The target was the bacterial Stage V sporulation protein S.

Target sequence: MEFLKVSSKSSPASVAGAIAGMVKDGVPVNMQCVGAGAVNQAIKAVAIARGFLIPTGFDISCAPIFSDILINGESRTAIRLSVYVHHLSIQSSDAAELLKDFQEVC

Starting minibinder: SAEEFAELFEQPDVIQLMDAKAAGDLEGFLRSLRRLKREYRRTGDERILFVIKAMAIYLFQNGYEEEFRRFLRED

Co-folded model of the target and the binder:
Amino acid sequence: MEFLKVSSKSSPASVAGAIAGMVKDGVPVNMQCVGAGAVNQAIKAVAIARGFLIPTGFDISCAPIFSDILINGESRTAIRLSVYVHHLSIQSSDAAELLKDFQEVC
Amino acid sequence: SAEEFAELFEQPDVIQLMDAKAAGDLEGFLRSLRRLKREYRRTGDERILFVIKAMAIYLFQNGYEEEFRRFLRED
């Protein structure tokens, strides 16, 4: 299982972009966080990604679990955040109809 | 791809757009969205277009229909 590694110095926006891209591509999203700062950045990233994804027909949630990892040969406790994707039921909307020719107007 | 979107979301106009949305700053959100529209016109970047469409739909779904319609009409 490959993990998206998040640190306290990670950009929440960049991590959110990665989450959004993986969700769009149907790729499983799992984040590895060591320490409170990393968890903070990861949760902010989920919130940002969620705001972008909902208009596109997806919502997301995450479930935290503990996991042990090795850092410089020493066992450290990390938090793994697994992202769950919820497909939204999308009805015909006035916004979608108004956007049909958006590329031509641009 | 995850890498392409991560790179896109690091661009100042995208960061400012998302920060304004999170802060409830409608005017800042619209300014950033208009800058992205101009950038798409200049570059043809399909990733930017995807962001613009998503955030325009957000405006309509959240009661900002007049702002959505104005955004479509403006350069």

Every structure and effect described here came from a computer prediction of the interface, not from a measurement.

The first candidate carried F71→L in binder helix 5, where the phenylalanine had rested against target F102. Under this mutation, predicted binding was essentially unaffected, and the starting design remained the parent. L71 made no steady target contact, while binder K53 now touched F102. The ring at position 71 therefore seemed dispensable.

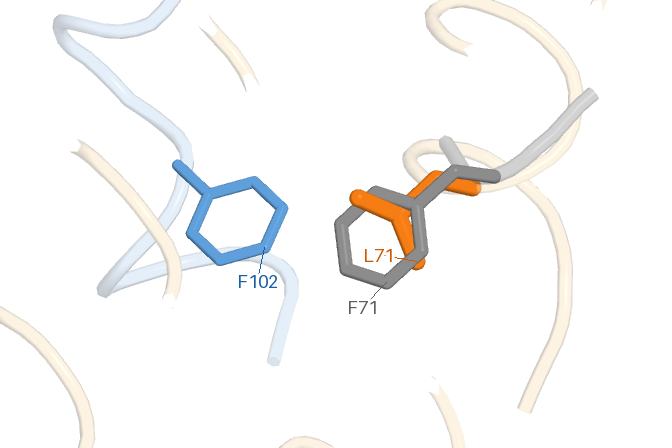
F71→L beside target F102, with the old side chain in gray, the new one in orange and the target in blue. Each close-up shows one of several predicted models, with close polar atoms joined by dashes; the text goes by what most predictions agree on, which may be fewer bonds.

Next came I57→L and F60→Y in binder helix 4. I57 had touched target P55 and L99, and F60 had touched D94 and A95. The pair was predicted to favor binding, and this candidate became the parent. L57 added target A95, Y60 lay against S92 and A95, and binder Q61 gained a hydrogen bond to the backbone of P55. The helix may have seated more snugly, though neither mutation could be credited alone.

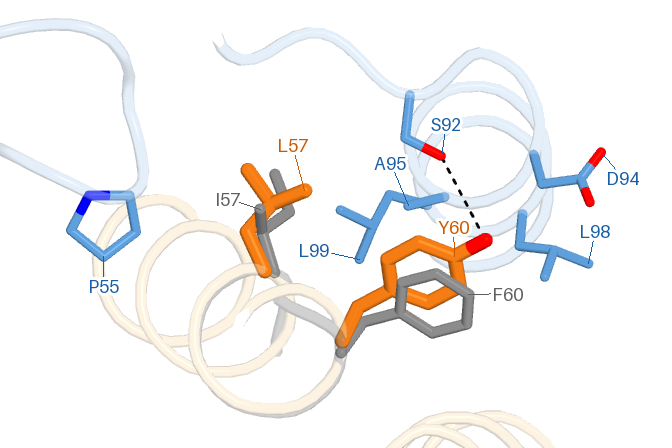
I57→L and F60→Y among target P55, S92, D94, A95 and L99.

A6→L changed a small binder residue facing target S14 and A18, while Y58→F removed the hydroxyl from a ring touching target P55. When they were tried together, modelled binding dropped sharply, and the parent was kept. The binder could not be placed reliably. Leucine may have crowded the target helix, but the lost hydroxyl could also have mattered.

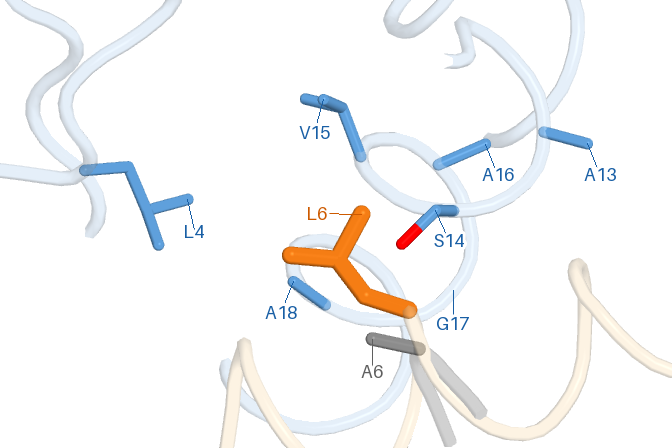
A6→L laid onto the parent's pose, near target S14, G17 and A18.

Another candidate combined F9→G with Y60→I. Binder F9 had covered target A16, G17 and F52, and Y60 had met S92 and A95. Following these mutations, the complex showed severely impaired predicted binding, and both were discarded. No trustworthy arrangement emerged. A target glycine leaves room for a partner's ring to lie close, so removing F9 plausibly left a gap, although Y60→I may have contributed.

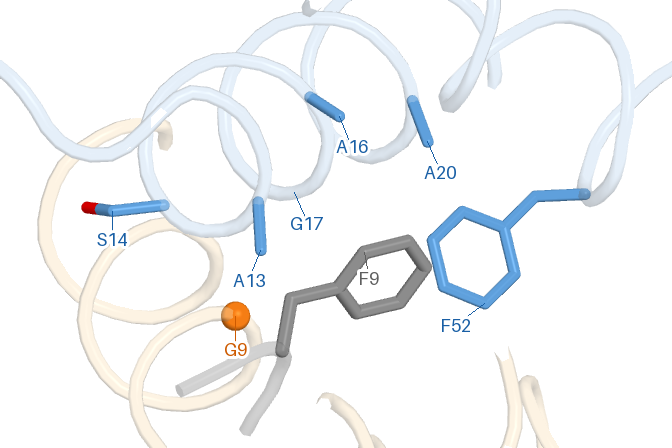
F9→G with target A13, A16, G17 and F52.

In binder helix 2, M18→V replaced a methionine that leaned on target F52. With valine there, computed binding was better, and the mutation was carried forward. V18 touched both I48 and F52, binder L17 joined it on F52, and binder A6 (through its backbone) and E10 formed hydrogen bonds with target S14. The benefit may have come from this wider settling more than from valine's own contacts.

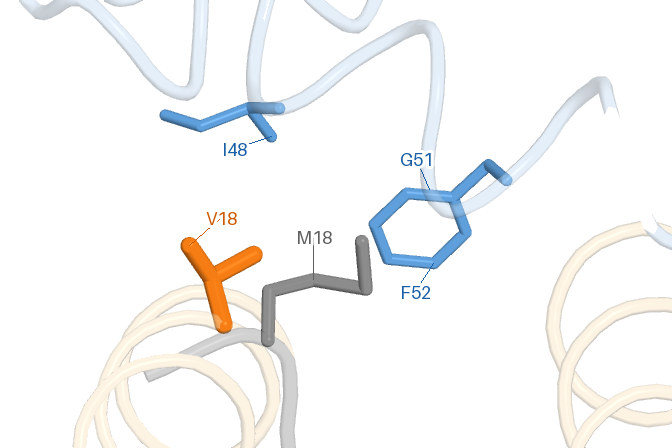
M18→V beside target I48, G51 and F52.

L57→Y and Y58→F altered neighboring binder residues that both touched target P55 in the new parent. The combination was strongly unfavorable for predicted binding and was dropped. Y57 reached target P55, A95, A96 and L99, F58 stayed on P55, and binder F71 lost target F102. These contacts did not explain so large a loss, and showed that touching more residues need not mean a better fit.

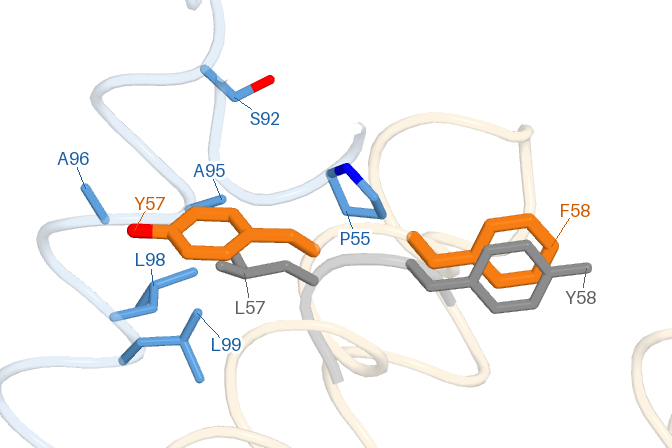
L57→Y and Y58→F near target P55, A95, A96 and L99.

The next candidate paired D45→N, in a binder loop with no steady target contact, with F50→W in helix 4, where the ring had touched only target K24. Binding rose, according to the model, and both mutations entered the parent. W50 spread across target A20, K24, F52, L53 and T56, while N45 stayed out of steady contact. The larger ring probably filled this mostly nonpolar patch better, though removing the loop's negative charge could also have helped.

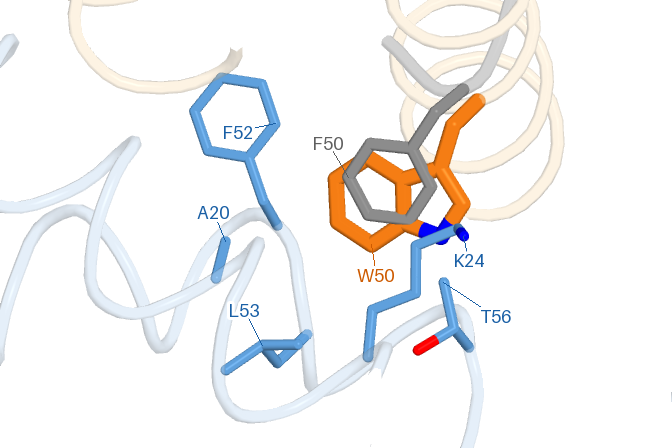
F50→W among target A20, K24, F52, L53 and T56.

F9→Q put a polar amide where the binder's ring had lain against target A13, G17 and F52. Following this single mutation, the modelled complex showed greatly impaired binding, so F9 stayed. The prediction offered no dependable placement for the binder. Like glycine before it, glutamine presumably could not supply the broad nonpolar face that suited this surface.

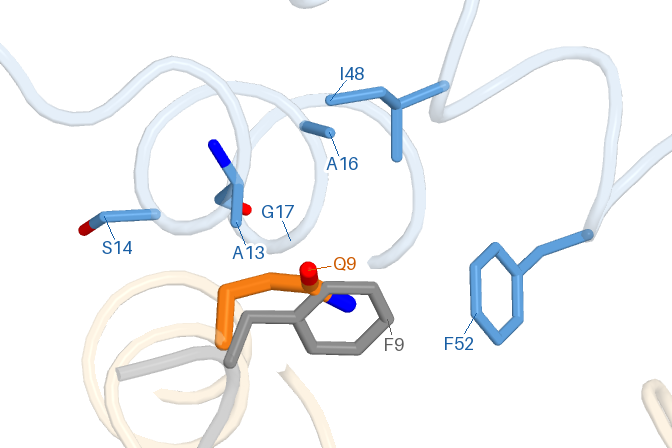
F9→Q laid onto the parent's pose, near target A13, G17 and F52.

A54→S and R69→F changed two lightly engaged binder residues: A54 had grazed target F52, P55 and T56, and R69 had just reached L98. Under these mutations, expected binding was about the same, and the parent stood. S54 formed a hydrogen bond to the backbone of target F52, and F69 settled against L98. The new bond may only have repaid the cost of taking a hydroxyl out of water.

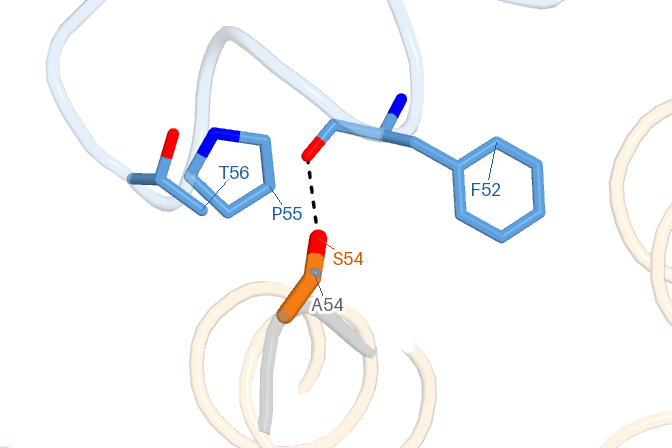
A54→S beside target F52, P55 and T56.

W50→V and A54→V followed. Binder W50 had spanned target A20, K24, F52, L53 and T56, with A54 brushing the adjoining surface. The double mutation was computed to be highly unfavorable for binding and was not kept. No reliable complex was available to inspect. Losing the large ring could have left a hollow, and valine, which branches close to the backbone, is also a poorer helix former than alanine.

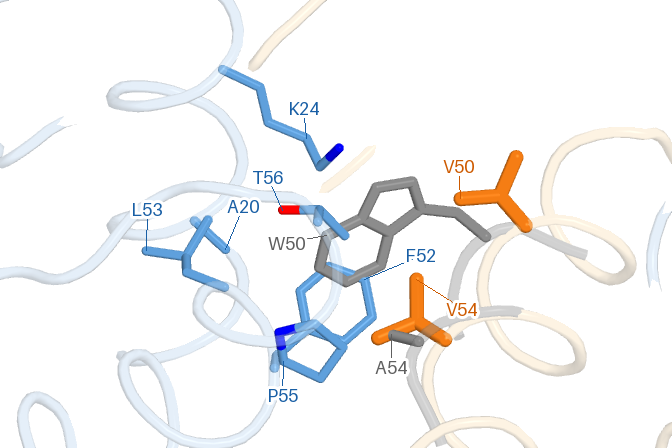
W50→V and A54→V with target A20, K24, F52, L53, P55 and T56.

Another candidate reversed the tryptophan on that same patch with W50→F and added Y60→R, where the binder's tyrosine had touched target A95. Predicted binding fell, and the parent was retained. F50 reached only target K24, and R60 merely skimmed D94 and L98. Reduced packing at both positions was a likely cause, though their shares could not be separated.

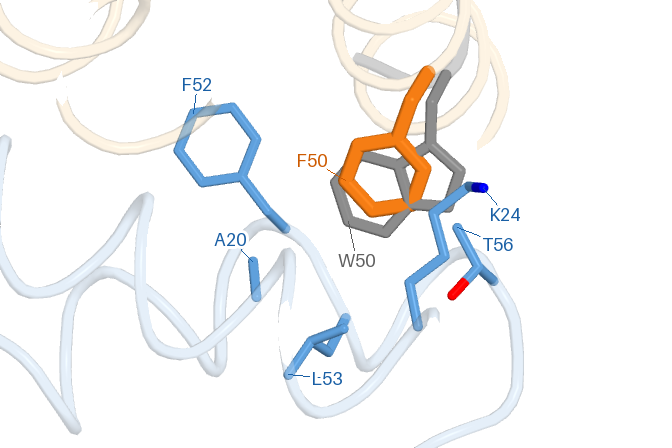
W50→F among target A20, K24, F52, L53 and T56.

F5→M and L72→I lay near opposite ends of the binder chain. F5 had touched target G17, G21 and K24, and L72 had touched L98 and F102. Following the swaps, the complex showed little change in computed binding, and neither was adopted. M5 kept G17 and G21, and I72 kept F102. Both sites apparently tolerated another hydrophobic side chain.

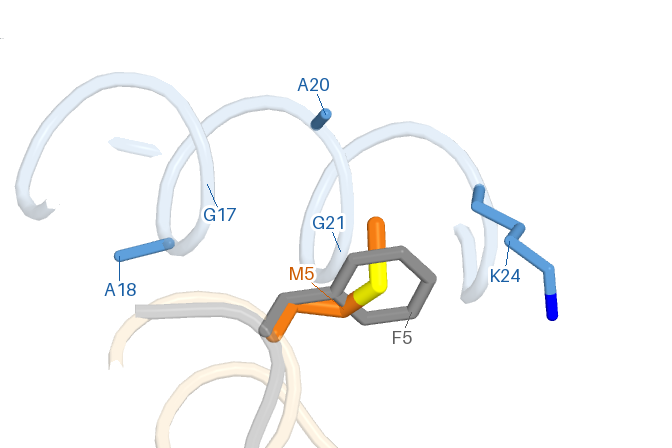
F5→M near target G17, G21 and K24.

Next were V18→S, at the binder's contact with target I48 and F52, and Y60→F, at its contact with A95. Under this pair, modelled binding was largely unaffected, leaving the parent in place. S18 touched only F52, F60 held on to A95, and binder E10 moved its hydrogen bond from target S14 to S11. Neither the tyrosine hydroxyl nor a nonpolar residue at 18 appeared essential.

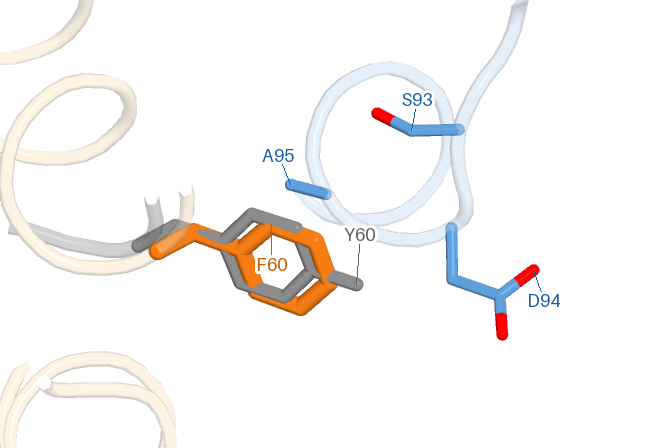
Y60→F beside target S93, D94 and A95.

V18→Y placed a much larger side chain where the binder's valine met target I48 and F52. The mutation was neutral for predicted binding, so valine remained. Y18 touched the same target residues, suggesting that the site had room for a ring but offered little reward for one.

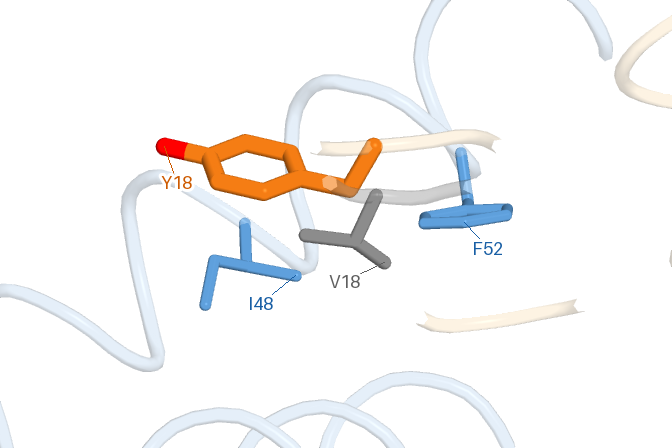
V18→Y with target I48 and F52.

V18→I lengthened that valine by one carbon, again opposite target I48 and F52. Binding held steady in the model, and the parent was unchanged. I18 kept those contacts, and binder F9 added target A16. With such different residues faring alike at 18, the earlier gain may have owed more to removing methionine than to introducing valine.

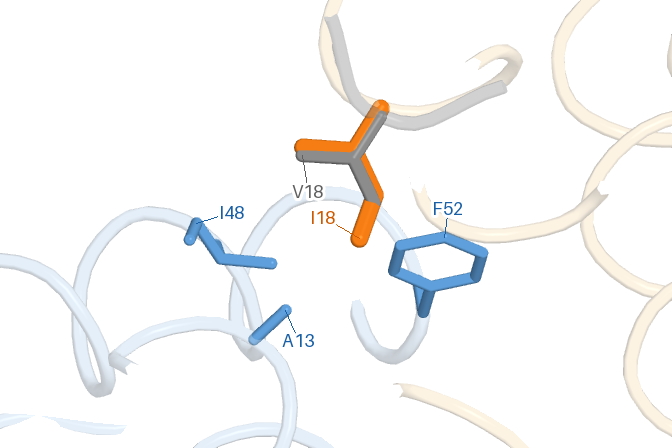
V18→I near target A13, I48 and F52.

L17→Y was paired with Q61→M. Binder L17 had touched target F52, while Q61 had rested on P55 and hydrogen bonded to its backbone. Following these mutations, the complex showed much weaker predicted binding, and they were discarded. Y17 still touched F52 and M61 still touched P55, but the hydrogen bond vanished, as did binder A6's bond to target S14 and V18's contact with F52. Methionine's side chain cannot donate a hydrogen bond, which offered one explanation, and the bulkier tyrosine offered another.

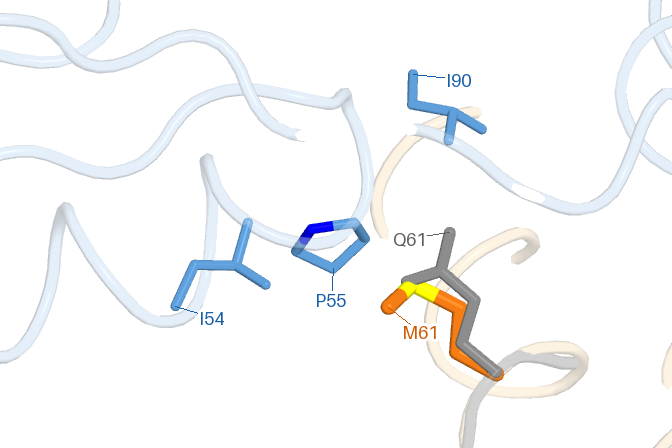
Q61→M beside target I54, P55 and I90.

The best design overall carried M18→V, D45→N, F50→W, I57→L and F60→Y. It was predicted to bind far better than the starting design, with a confidently modelled interface.

Final sequence: SAEEFAELFEQPDVIQLVDAKAAGDLEGFLRSLRRLKREYRRTGNERILWVIKAMALYLYQNGYEEEFRRFLRED

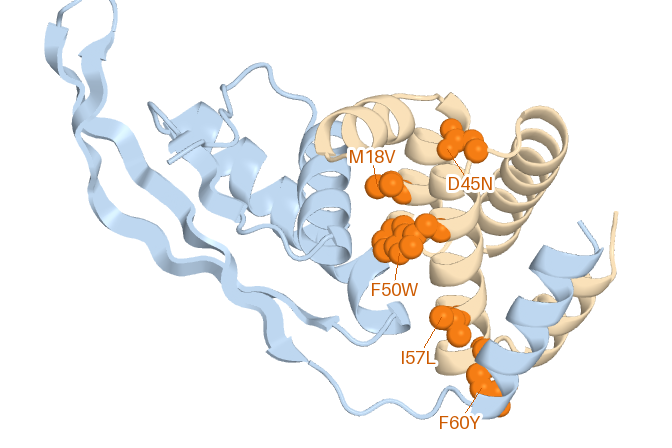
The whole final complex, with the target in pale blue, the binder in pale orange and side chains that differ from the start as orange spheres.

For this target, the predictions favored broad nonpolar coverage around F52. That meant an aromatic ring at binder position 9, lying over target A13, G17 and F52, and probably a large tryptophan at 50. Around target P55 and A95, the favored binder had leucine at 57, tyrosine at 58, either tyrosine or phenylalanine at 60, and a hydrogen-bonding glutamine at 61, although these preferences came from paired mutations. Binder L49, I52, F68 and L72 supplied further hydrophobic contacts to the target helix bearing L98 and F102. Position 18 accepted varied side chains, and positions 5, 71 and 72 tolerated the hydrophobic swaps tried.

The predictions argued most directly against giving up the ring at binder position 9. With less certainty about individual causes, they also disfavored extra bulk at 6, 17 or 57, a smaller residue at 50, valine at 54, phenylalanine at 58, a nonaromatic residue at 60, and losing the hydrogen bond donor at 61.